# Side-chain replacements in an antibody against an Acetomicrobium protein

The target is a putative transcriptional regulator from Acetomicrobium.

Target sequence: MDHALLGKIIGNLLRKRRMELNYTQLDVCKAASISQGQLSRIENGLRIPSLALLLNICKKLNWNLNIGDITKFLSDDKSSEEKEENKENAEKEGSTEDGEDAEEPV

Starting antibody Fv, with heavy (HC) and light (LC) chains each numbered sequentially: VH: EVQLVQSGAEVKKPGASVKVSCKASGYTFTDYLTHWVRQAPGQGLEWIGGIFPPLDLLFYRRKFQGRVTMTADTSTSTVYMELSSLRSEDTAVYYCARQDDNRPPLDYWGQGTLVTVSS VL: DVQVTQSPSSLSASVGDRVTITCRSSESLIFEAGANRLSWYLHKPGKAPQLLIYEASIRFSGVPDRFSGSGSGTDFTLTISSLQPEDFATYYCQQVLVFDWTFGQGTKVEIK

The two are predicted to dock like this:
């Protein structure tokens, strides 16, 4: 298990959900009884939350987080590195949405 | 020094589109959201929407949904707002403004861009 | 939508006067035990708006201490303790609790 990749996936999904709700980190911290420093580390992928903490955060954010989506992201990244095509070039995700920088029409 | 510098004034006909730019400097562009707020003549401030480029997050005020598009170029630290199907009531000064992603105030604002929609 | 309503719509005052502007929200702006999600802005003709107060009572960096904010929940007040000539402006409150974000209609402060 690549803990760095897992931490990044969870952190990004959490930060995105929090920002969609217009919540501050402090709002989440109070609801889930953790420090803002710990939440910041989770969101930045520097710490993986325990399952109990993650589930409580999901409940507090009314967030239907699909665990299958997390495991799929992990498999897709490993599949890109071990592709059966025997290419040295890494195959990127098949999406054209590589972030806002990649979508810039300029 | 935190700055947001907007593109110059525009004169447009009804039905056209306008694209206003907002170039950020003096801070880490990818740590902040950028919002757009307008003020029509004789009216108050009206929030249009916002963007957080690193996570592809877009927020559009419901009345502008379908007519507004916000994009960013992180390499130039620039946000764009495009408003289509312009009407005379879209005549306003358009401001960009910055938000810390962990606090919701609009702390630093651009100088404003006058968009005039007339036949 | 959460509405915020300012009072008065305009006022005239002399230099040195204490000025009070109120903002009333249709819903509480507290998220649980969090800060009140209300900001105050100053807007002068031909210039960009300027943030004065956030979280109802916290003065933004560089804002003179004659500006103060108070209130909680649905009722908020901006106070200018001793009005200065440069304080001639329109003042706006803004709720930033829920999207769509909304501004009050503005309060124009005119100096006699």
């Amino acid at each position: 298990m690549d803990h760095a990749l897992l931490g990044k996936i969870i952190g990004n999904l959490l930060r995105k959900r929090r920002m969609e709700l217009n919540y501050t980190q402090l709002d989440v911290c109070k609801a889930a009884s953790i420090s803002q420093g710990q939440l910041s580390r989770i969101e930045n992928g520097l710490r993986i939350p325990s399952l109990a903490l993650l589930l409580n955060i999901c409940k507090k954010l009314n967030w239907n987080l699909n665990i299958g989506d997390i495991t799929k992201f992990l498999s897709d990244d490993k599949s890109s590195e071990e592709k059966e095509e025997n290419k040295e070039n890494a195959e990127k995700e098949g999406s054209t949405e590589d972030g806002e920088d990649a979508e810039e029409p300029v | 020094e935190v700055q947001l510098v907007q593109s110059g004034a525009e004169v447009k006909k009804p039905g056209a589109s306008v694209k206003v730019s907002c170039k950020a400097s003096g801070y880490t562009f990818t740590d902040y959201l950028t919002h757009w707020v307008r003020q029509a003549p004789g009216q108050g401030l009206e929030w249009i929407g916002g963007i957080f480029p690193p996570l592809d997050l877009l927020f559009y005020r419901r009345k502008f949904q379908g007519r507004v598009t916000m994009t960013a170029d992180t390499s130039t630290s620039t946000v764009y707002m495009e408003l289509s199907s312009l009407r005379s009531e879209d005549t306003a000064v358009y401001y960009c403004a910055r938000q810390d992603d962990n606090r919701p105030p609009l702390d630093y604002w651009g100088q404003g861009t006058l968009v005039t929609v007339s036949s | 939508d959460v509405q915020v309503t300012q009072s008065p719509s305009s006022l005239s005052a002399s230099v040195g006067d204490r000025v009070t502007i109120t903002c009333r929200s249709s819903e509480s702006l507290i998220f649980e035990a969090g800060a009140n999600r209300l900001s105050w802005y100053l807007h002068k003709p031909g210039k960009a708006p300027q943030l004065l107060i956030y979280e109802a009572s916290i003065r933004f960096s560089g804002v003179p201490d004659r500006f103060s904010g108070s209130g909680s929940g649905t009722d908020f007040t901006l106070t200018i303790s001793s009005l200065q000539p440069e304080d001639f402006a329109t003042y706006y409150c803004q709720q930033v609790l829920v999207f769509d974000w909304t501004f009050g209609q503005g309060t124009k402060v005119e100096i006699k």

Every structure and every effect on binding described here is computed, and none comes from an experiment.

## HC Asp101 to Tyr and LC Phe99 to Tyr

The starting design is the first template, the best design so far against which a mutant is judged. This mutant puts tyrosine at both HC Asp101, which forms salt bridges with target Arg15 and Arg18 and touches Met19, and LC Phe99, which rests against target Asn22.

It underperforms the template in silico and cannot be placed reliably on the target. Losing the negative charge beside the arginines is a plausible cause, but either replacement could be responsible.

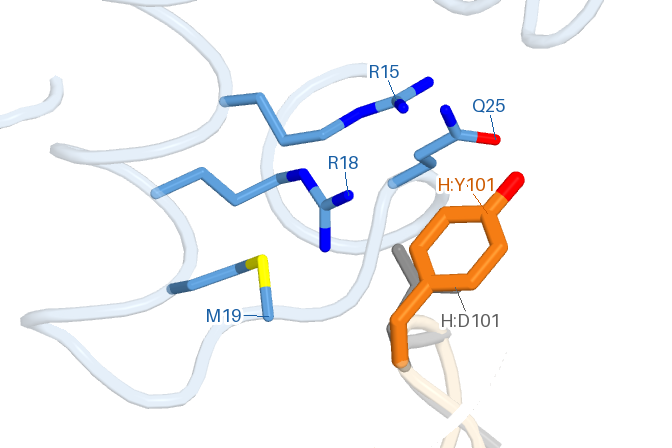
HC Asp101 to Tyr, with the old side chain in gray, the new one in orange, and target Arg15, Arg18, Met19 and Gln25 in blue. In every panel, a dashed line is a polar contact in that particular model; the text counts only contacts that most of the models share.

## LC Phe99 to Asn

Here LC Phe99 alone changes, trading the ring beside target Asn22 for a small amide.

In silico, the mutant is about level with the template, which is kept. The asparagine makes no lasting contact, suggesting that the ring contributes little.

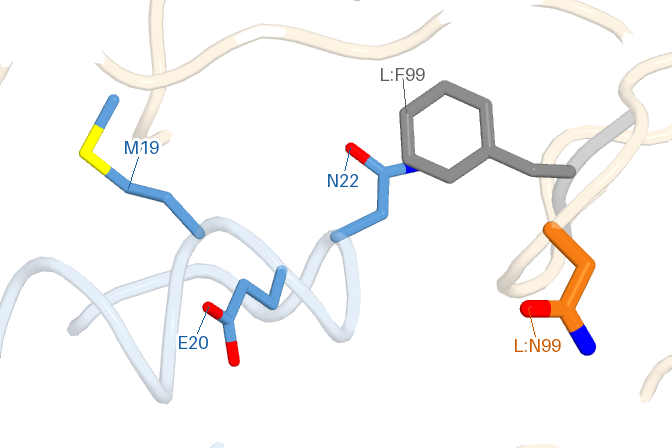
LC Phe99 to Asn, near target Met19, Glu20 and Asn22.

## HC Asp56 to His and LC Arg37 to Gln

Histidine replaces HC Asp56, which has no consistent target contact. Glutamine replaces LC Arg37, which forms a salt bridge with target Asp27 and a hydrogen bond to the backbone of target Asn22.

The pair underperforms in silico, and its binding geometry is uncertain. Suspicion falls on the glutamine, since a neutral amide cannot keep a salt bridge, though this mutant does not separate the two replacements.

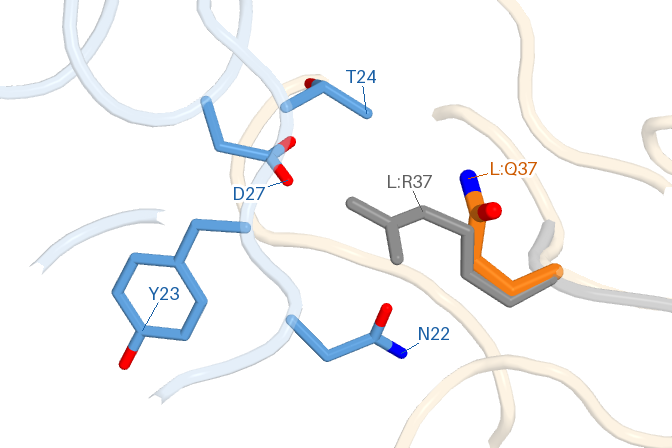
LC Arg37 to Gln, laid onto the template's pose, with target Asn22, Tyr23, Thr24 and Asp27.

## HC Asp101 to Val

Valine, branched and nonpolar, takes the place of HC Asp101, the partner of target Arg15 and Arg18.

This mutant underperforms the template in silico. No dependable model of its contacts emerges, but the effect belongs to this position alone and probably reflects the loss of charge pairing.

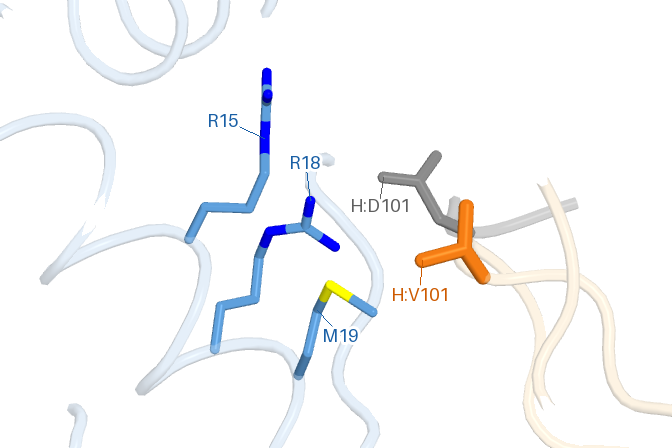
HC Asp101 to Val, beside target Arg15, Arg18 and Met19.

## HC Leu33 to Phe and HC Asn102 to Pro

HC Leu33, which lies against target Met19, becomes phenylalanine. HC Asn102, which touches target Gln25 and hydrogen-bonds to its backbone, becomes proline.

Together they underperform by a wide margin in silico, leaving no trustworthy pose. The ring may crowd the methionine, while proline lacks hydrogen-bond donors and restricts the loop's shape. Either or both could matter.

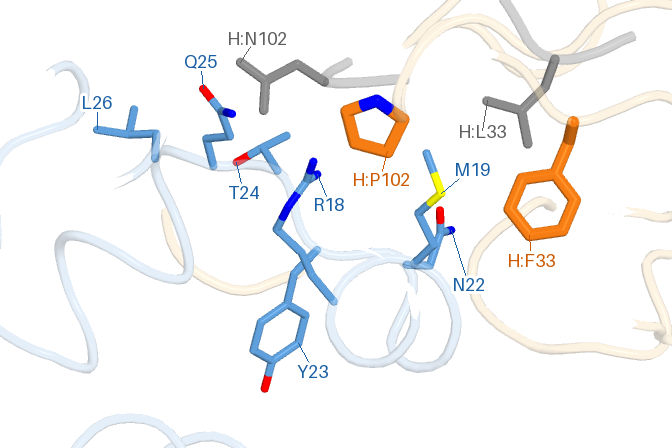
HC Leu33 to Phe and HC Asn102 to Pro, with target residues including Met19 and Gln25.

## HC Asp101 to Glu

Glutamate lengthens HC Asp101 by one methylene group and keeps the charge that pairs with target Arg15 and Arg18.

The mutant outperforms the template in silico and takes its place. HC Glu101 retains the salt bridges and the contact with target Met19, although it also lies near the like charge of target Glu43. Since the favorable partners are unchanged, the gain may come from a longer, more flexible side chain meeting the arginines at a better angle.

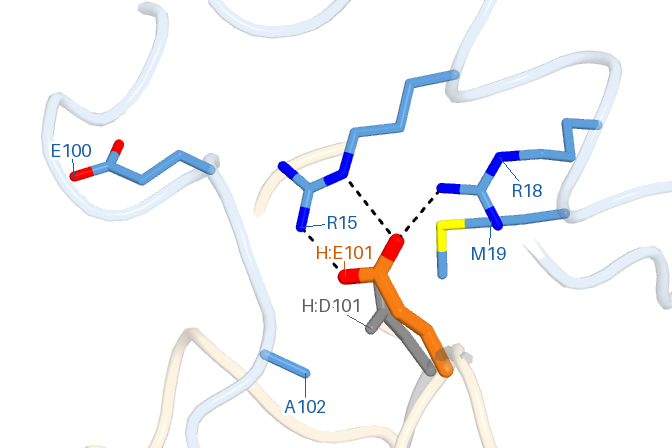
HC Asp101 to Glu, with the earlier binder laid onto the new pose, near target Arg15, Arg18 and Met19.

## HC Leu57 to Asp and LC Phe31 to Tyr

In the new template, HC Leu57 lies across target Lys16, Met19 and Glu20, and LC Phe31 leans on target Tyr23 and Asp27. They become aspartate and tyrosine, respectively.

In silico this combination underperforms severely, and its placement is unresolved. The aspartate could both sacrifice nonpolar contact and repel target Glu20, but the tyrosine's added hydroxyl cannot be cleared of blame.

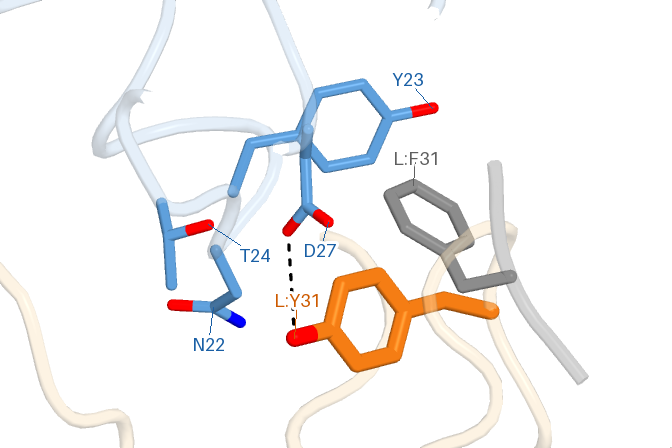
LC Phe31 to Tyr, with target Asn22, Tyr23, Thr24 and Asp27.

## HC Pro104 to Asp

HC Pro104, in the third HC binding loop, only grazes target Asn22 and Thr24. It is replaced by aspartate.

The mutant greatly underperforms in silico and yields no reliable complex. Such faint original contacts do not explain the drop. One possibility is that a charge here loses its surrounding water without finding a partner.

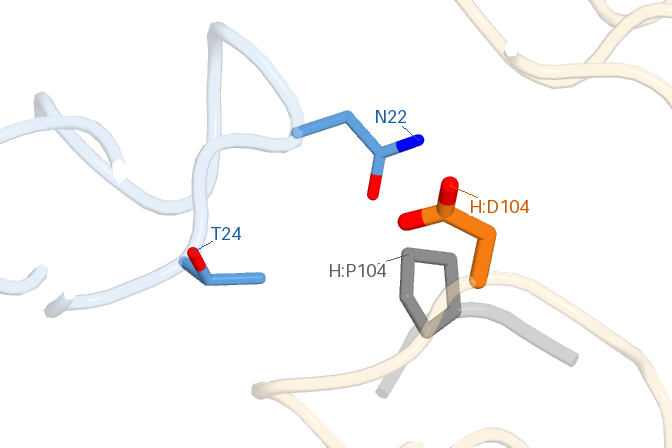
HC Pro104 to Asp, beside target Asn22 and Thr24.

## HC Phe52 to Asp

The ring of HC Phe52 sits against target Arg15 and Met19, and this replacement swaps it for a short acid.

The result underperforms heavily in silico, with its pose in doubt. A nearby arginine does not guarantee a useful salt bridge: aspartate probably cannot replace the broad surface that a ring offers to arginine and methionine.

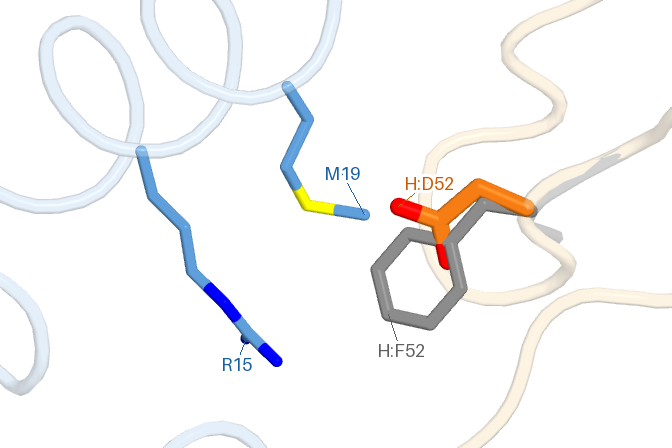
HC Phe52 to Asp, laid onto the template's pose, with target Arg15 and Met19.

## HC Phe59 to His

HC Phe59 contacts target Glu20. Histidine supplies a smaller, more polar ring.

The two designs perform about equally in silico, so the template stands. Histidine still lies against the same glutamate, which suggests that either ring can do this job.

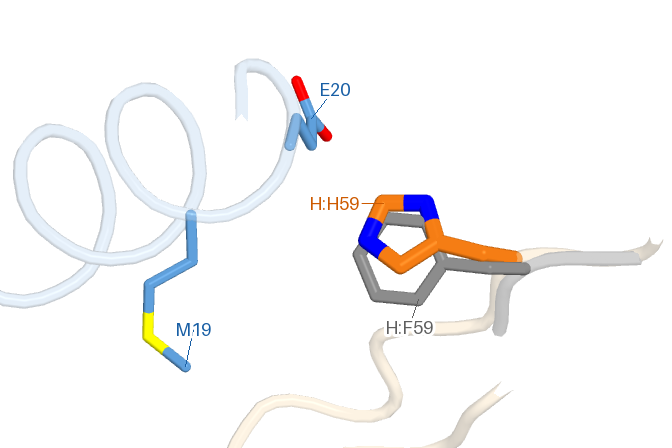
HC Phe59 to His, near target Met19 and Glu20.

## LC Arg37 to Gln

Glutamine now replaces LC Arg37 on its own, removing the group that engages target Asp27 and the backbone of target Asn22.

This mutant underperforms sharply in silico. The glutamine finds no stable partner, and HC Asn102 also loses a hydrogen bond to target Gln25. The arginine therefore seems both to supply a salt bridge and to help hold the wider interface in position.

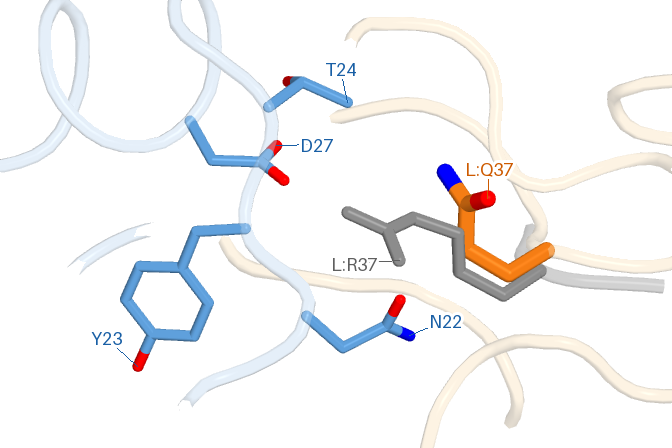
LC Arg37 to Gln, among target Asn22, Tyr23, Thr24 and Asp27.

## LC Ala33 to Asp

LC Ala33 just brushes target Lys30 in the template. Aspartate adds both size and negative charge.

In silico, the mutant underperforms by a large margin. The aspartate rests against the lysine without forming a salt bridge and comes close to target Asp27. Repulsion between the acids is the likely cost.

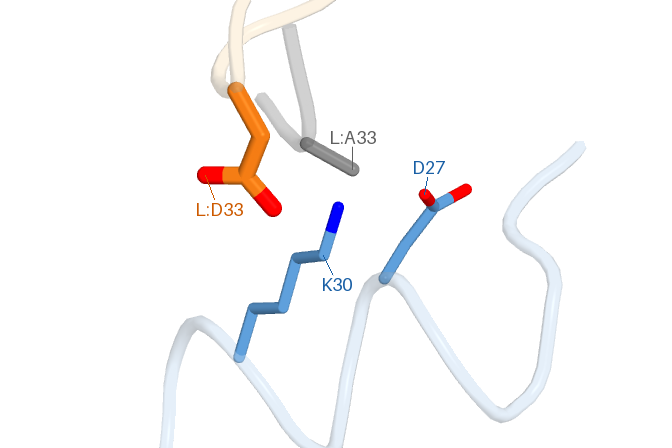
LC Ala33 to Asp, with the earlier binder laid onto the new pose, beside target Asp27 and Lys30.

## LC Phe31 to Val

Valine shrinks the nonpolar side chain of LC Phe31, which contacts target Tyr23 and Asp27.

The mutant roughly matches the template in silico and is not carried forward. Valine hardly reaches either residue, and the backbone hydrogen bond from LC Leu97 to target Asn22 disappears. That these losses cost so little suggests that the large ring is dispensable.

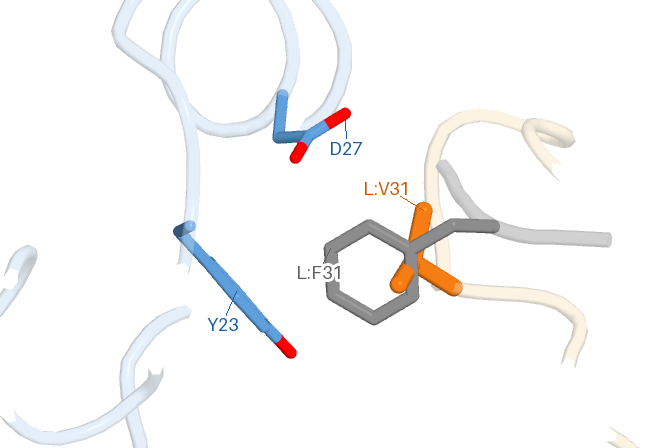
LC Phe31 to Val, near target Tyr23 and Asp27.

## LC Leu97 to Asp

LC Leu97, which hydrogen-bonds to target Asn22 through its backbone, becomes aspartate.

This replacement underperforms in silico. The hydrogen bond gives way to a marginal contact, even though aspartate has the same backbone atoms. The previous mutant lost that bond without an overall penalty, so the added charge or a shift in the loop may matter more.

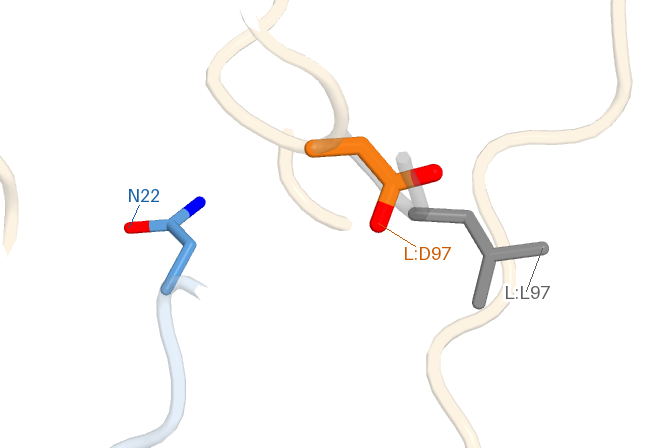
LC Leu97 to Asp, beside target Asn22.

## LC Phe31 to Ser

Serine puts a small hydroxyl-bearing side chain where the ring of LC Phe31 meets target Tyr23 and Asp27.

The mutant far outperforms the template in silico and becomes the new one. LC Ser31 hydrogen-bonds to target Asp27, while LC Glu32 gains contact with target Ala31 and LC Ala33 with target Asp27. Shrinking the residue to valine brought no gain, so the benefit probably comes from combining small size with a hydrogen bond, which lets the loop settle closer.

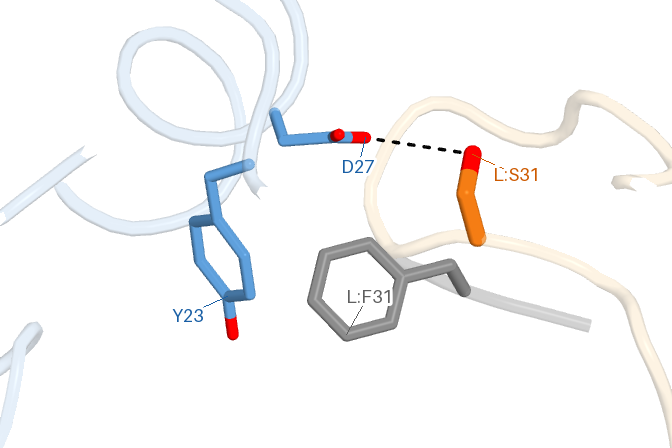
LC Phe31 to Ser, with target Tyr23 and Asp27.

## HC Pro104 to Leu and LC Trp101 to Tyr

Leucine replaces HC Pro104, which makes no persistent contact in this template. Tyrosine replaces LC Trp101, which lies against target Asn22.

The pair outperforms the template in silico, and both replacements are kept. The leucine reaches target Thr24, and the tyrosine adds a hydrogen bond to target Asn22 while staying packed against it. Either could account for the gain, as neither is tested alone.

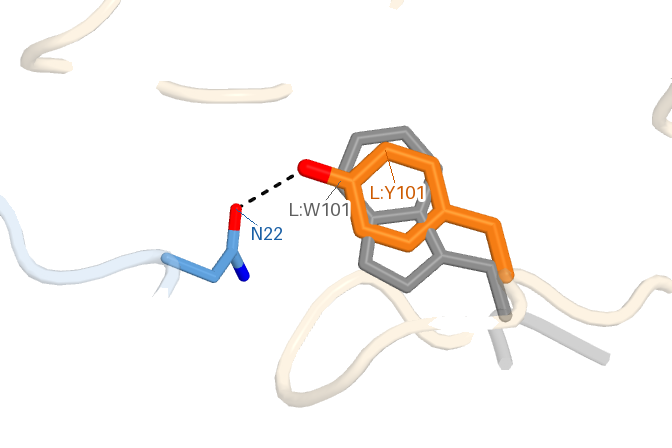
LC Trp101 to Tyr, beside target Asn22.

## The resulting design and what the predictions favor

The best design overall carries HC Asp101 to Glu, HC Pro104 to Leu, LC Phe31 to Ser and LC Trp101 to Tyr. It far outperforms the starting design in silico, and its interface is modelled with confidence.

Final sequence: VH: EVQLVQSGAEVKKPGASVKVSCKASGYTFTDYLTHWVRQAPGQGLEWIGGIFPPLDLLFYRRKFQGRVTMTADTSTSTVYMELSSLRSEDTAVYYCARQDENRLPLDYWGQGTLVTVSS VL: DVQVTQSPSSLSASVGDRVTITCRSSESLISEAGANRLSWYLHKPGKAPQLLIYEASIRFSGVPDRFSGSGSGTDFTLTISSLQPEDFATYYCQQVLVFDYTFGQGTKVEIK

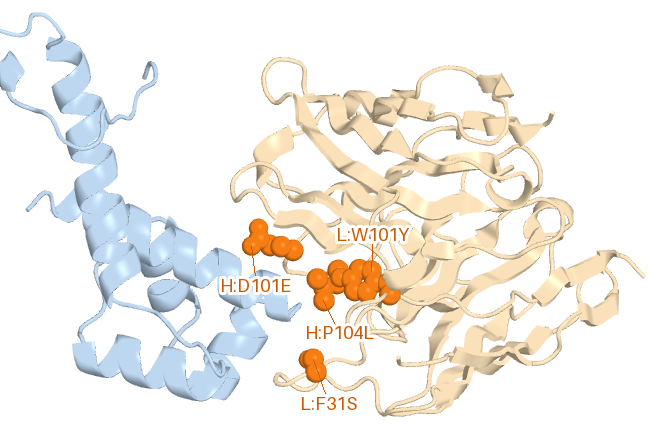
The whole final complex, with the target in pale blue, the binder in pale orange and side chains that differ from the start as orange spheres.

The predictions favor matched charges at two sites. Target Arg15 and Arg18 call for an acid at HC 101, preferably glutamate, and target Asp27 calls for arginine at LC 37. Serine at LC 31 also suits that aspartate, with the backbones of LC Glu32 and Ala33 bonding to it as well.

Around target Met19 and its helix, the models favor the nonpolar surface of HC Leu33, Phe52, Leu55 and Leu57, although only Phe52 is tested alone. HC Asn102 supplies hydrogen bonds to target Gln25. Target Asn22 is held by the backbones of LC Val96 and Leu97 and by LC Tyr101, which is favored jointly with HC Leu104 against target Thr24. HC 59 and LC 99 look more permissive, accepting histidine and asparagine respectively.

For predicted binding, avoid neutralizing HC 101 or LC 37, and avoid aspartate at HC 52, HC 104, LC 33 and LC 97. Aspartate at HC 57, phenylalanine at HC 33 and proline at HC 102 are also suspect, though each appears only alongside another replacement.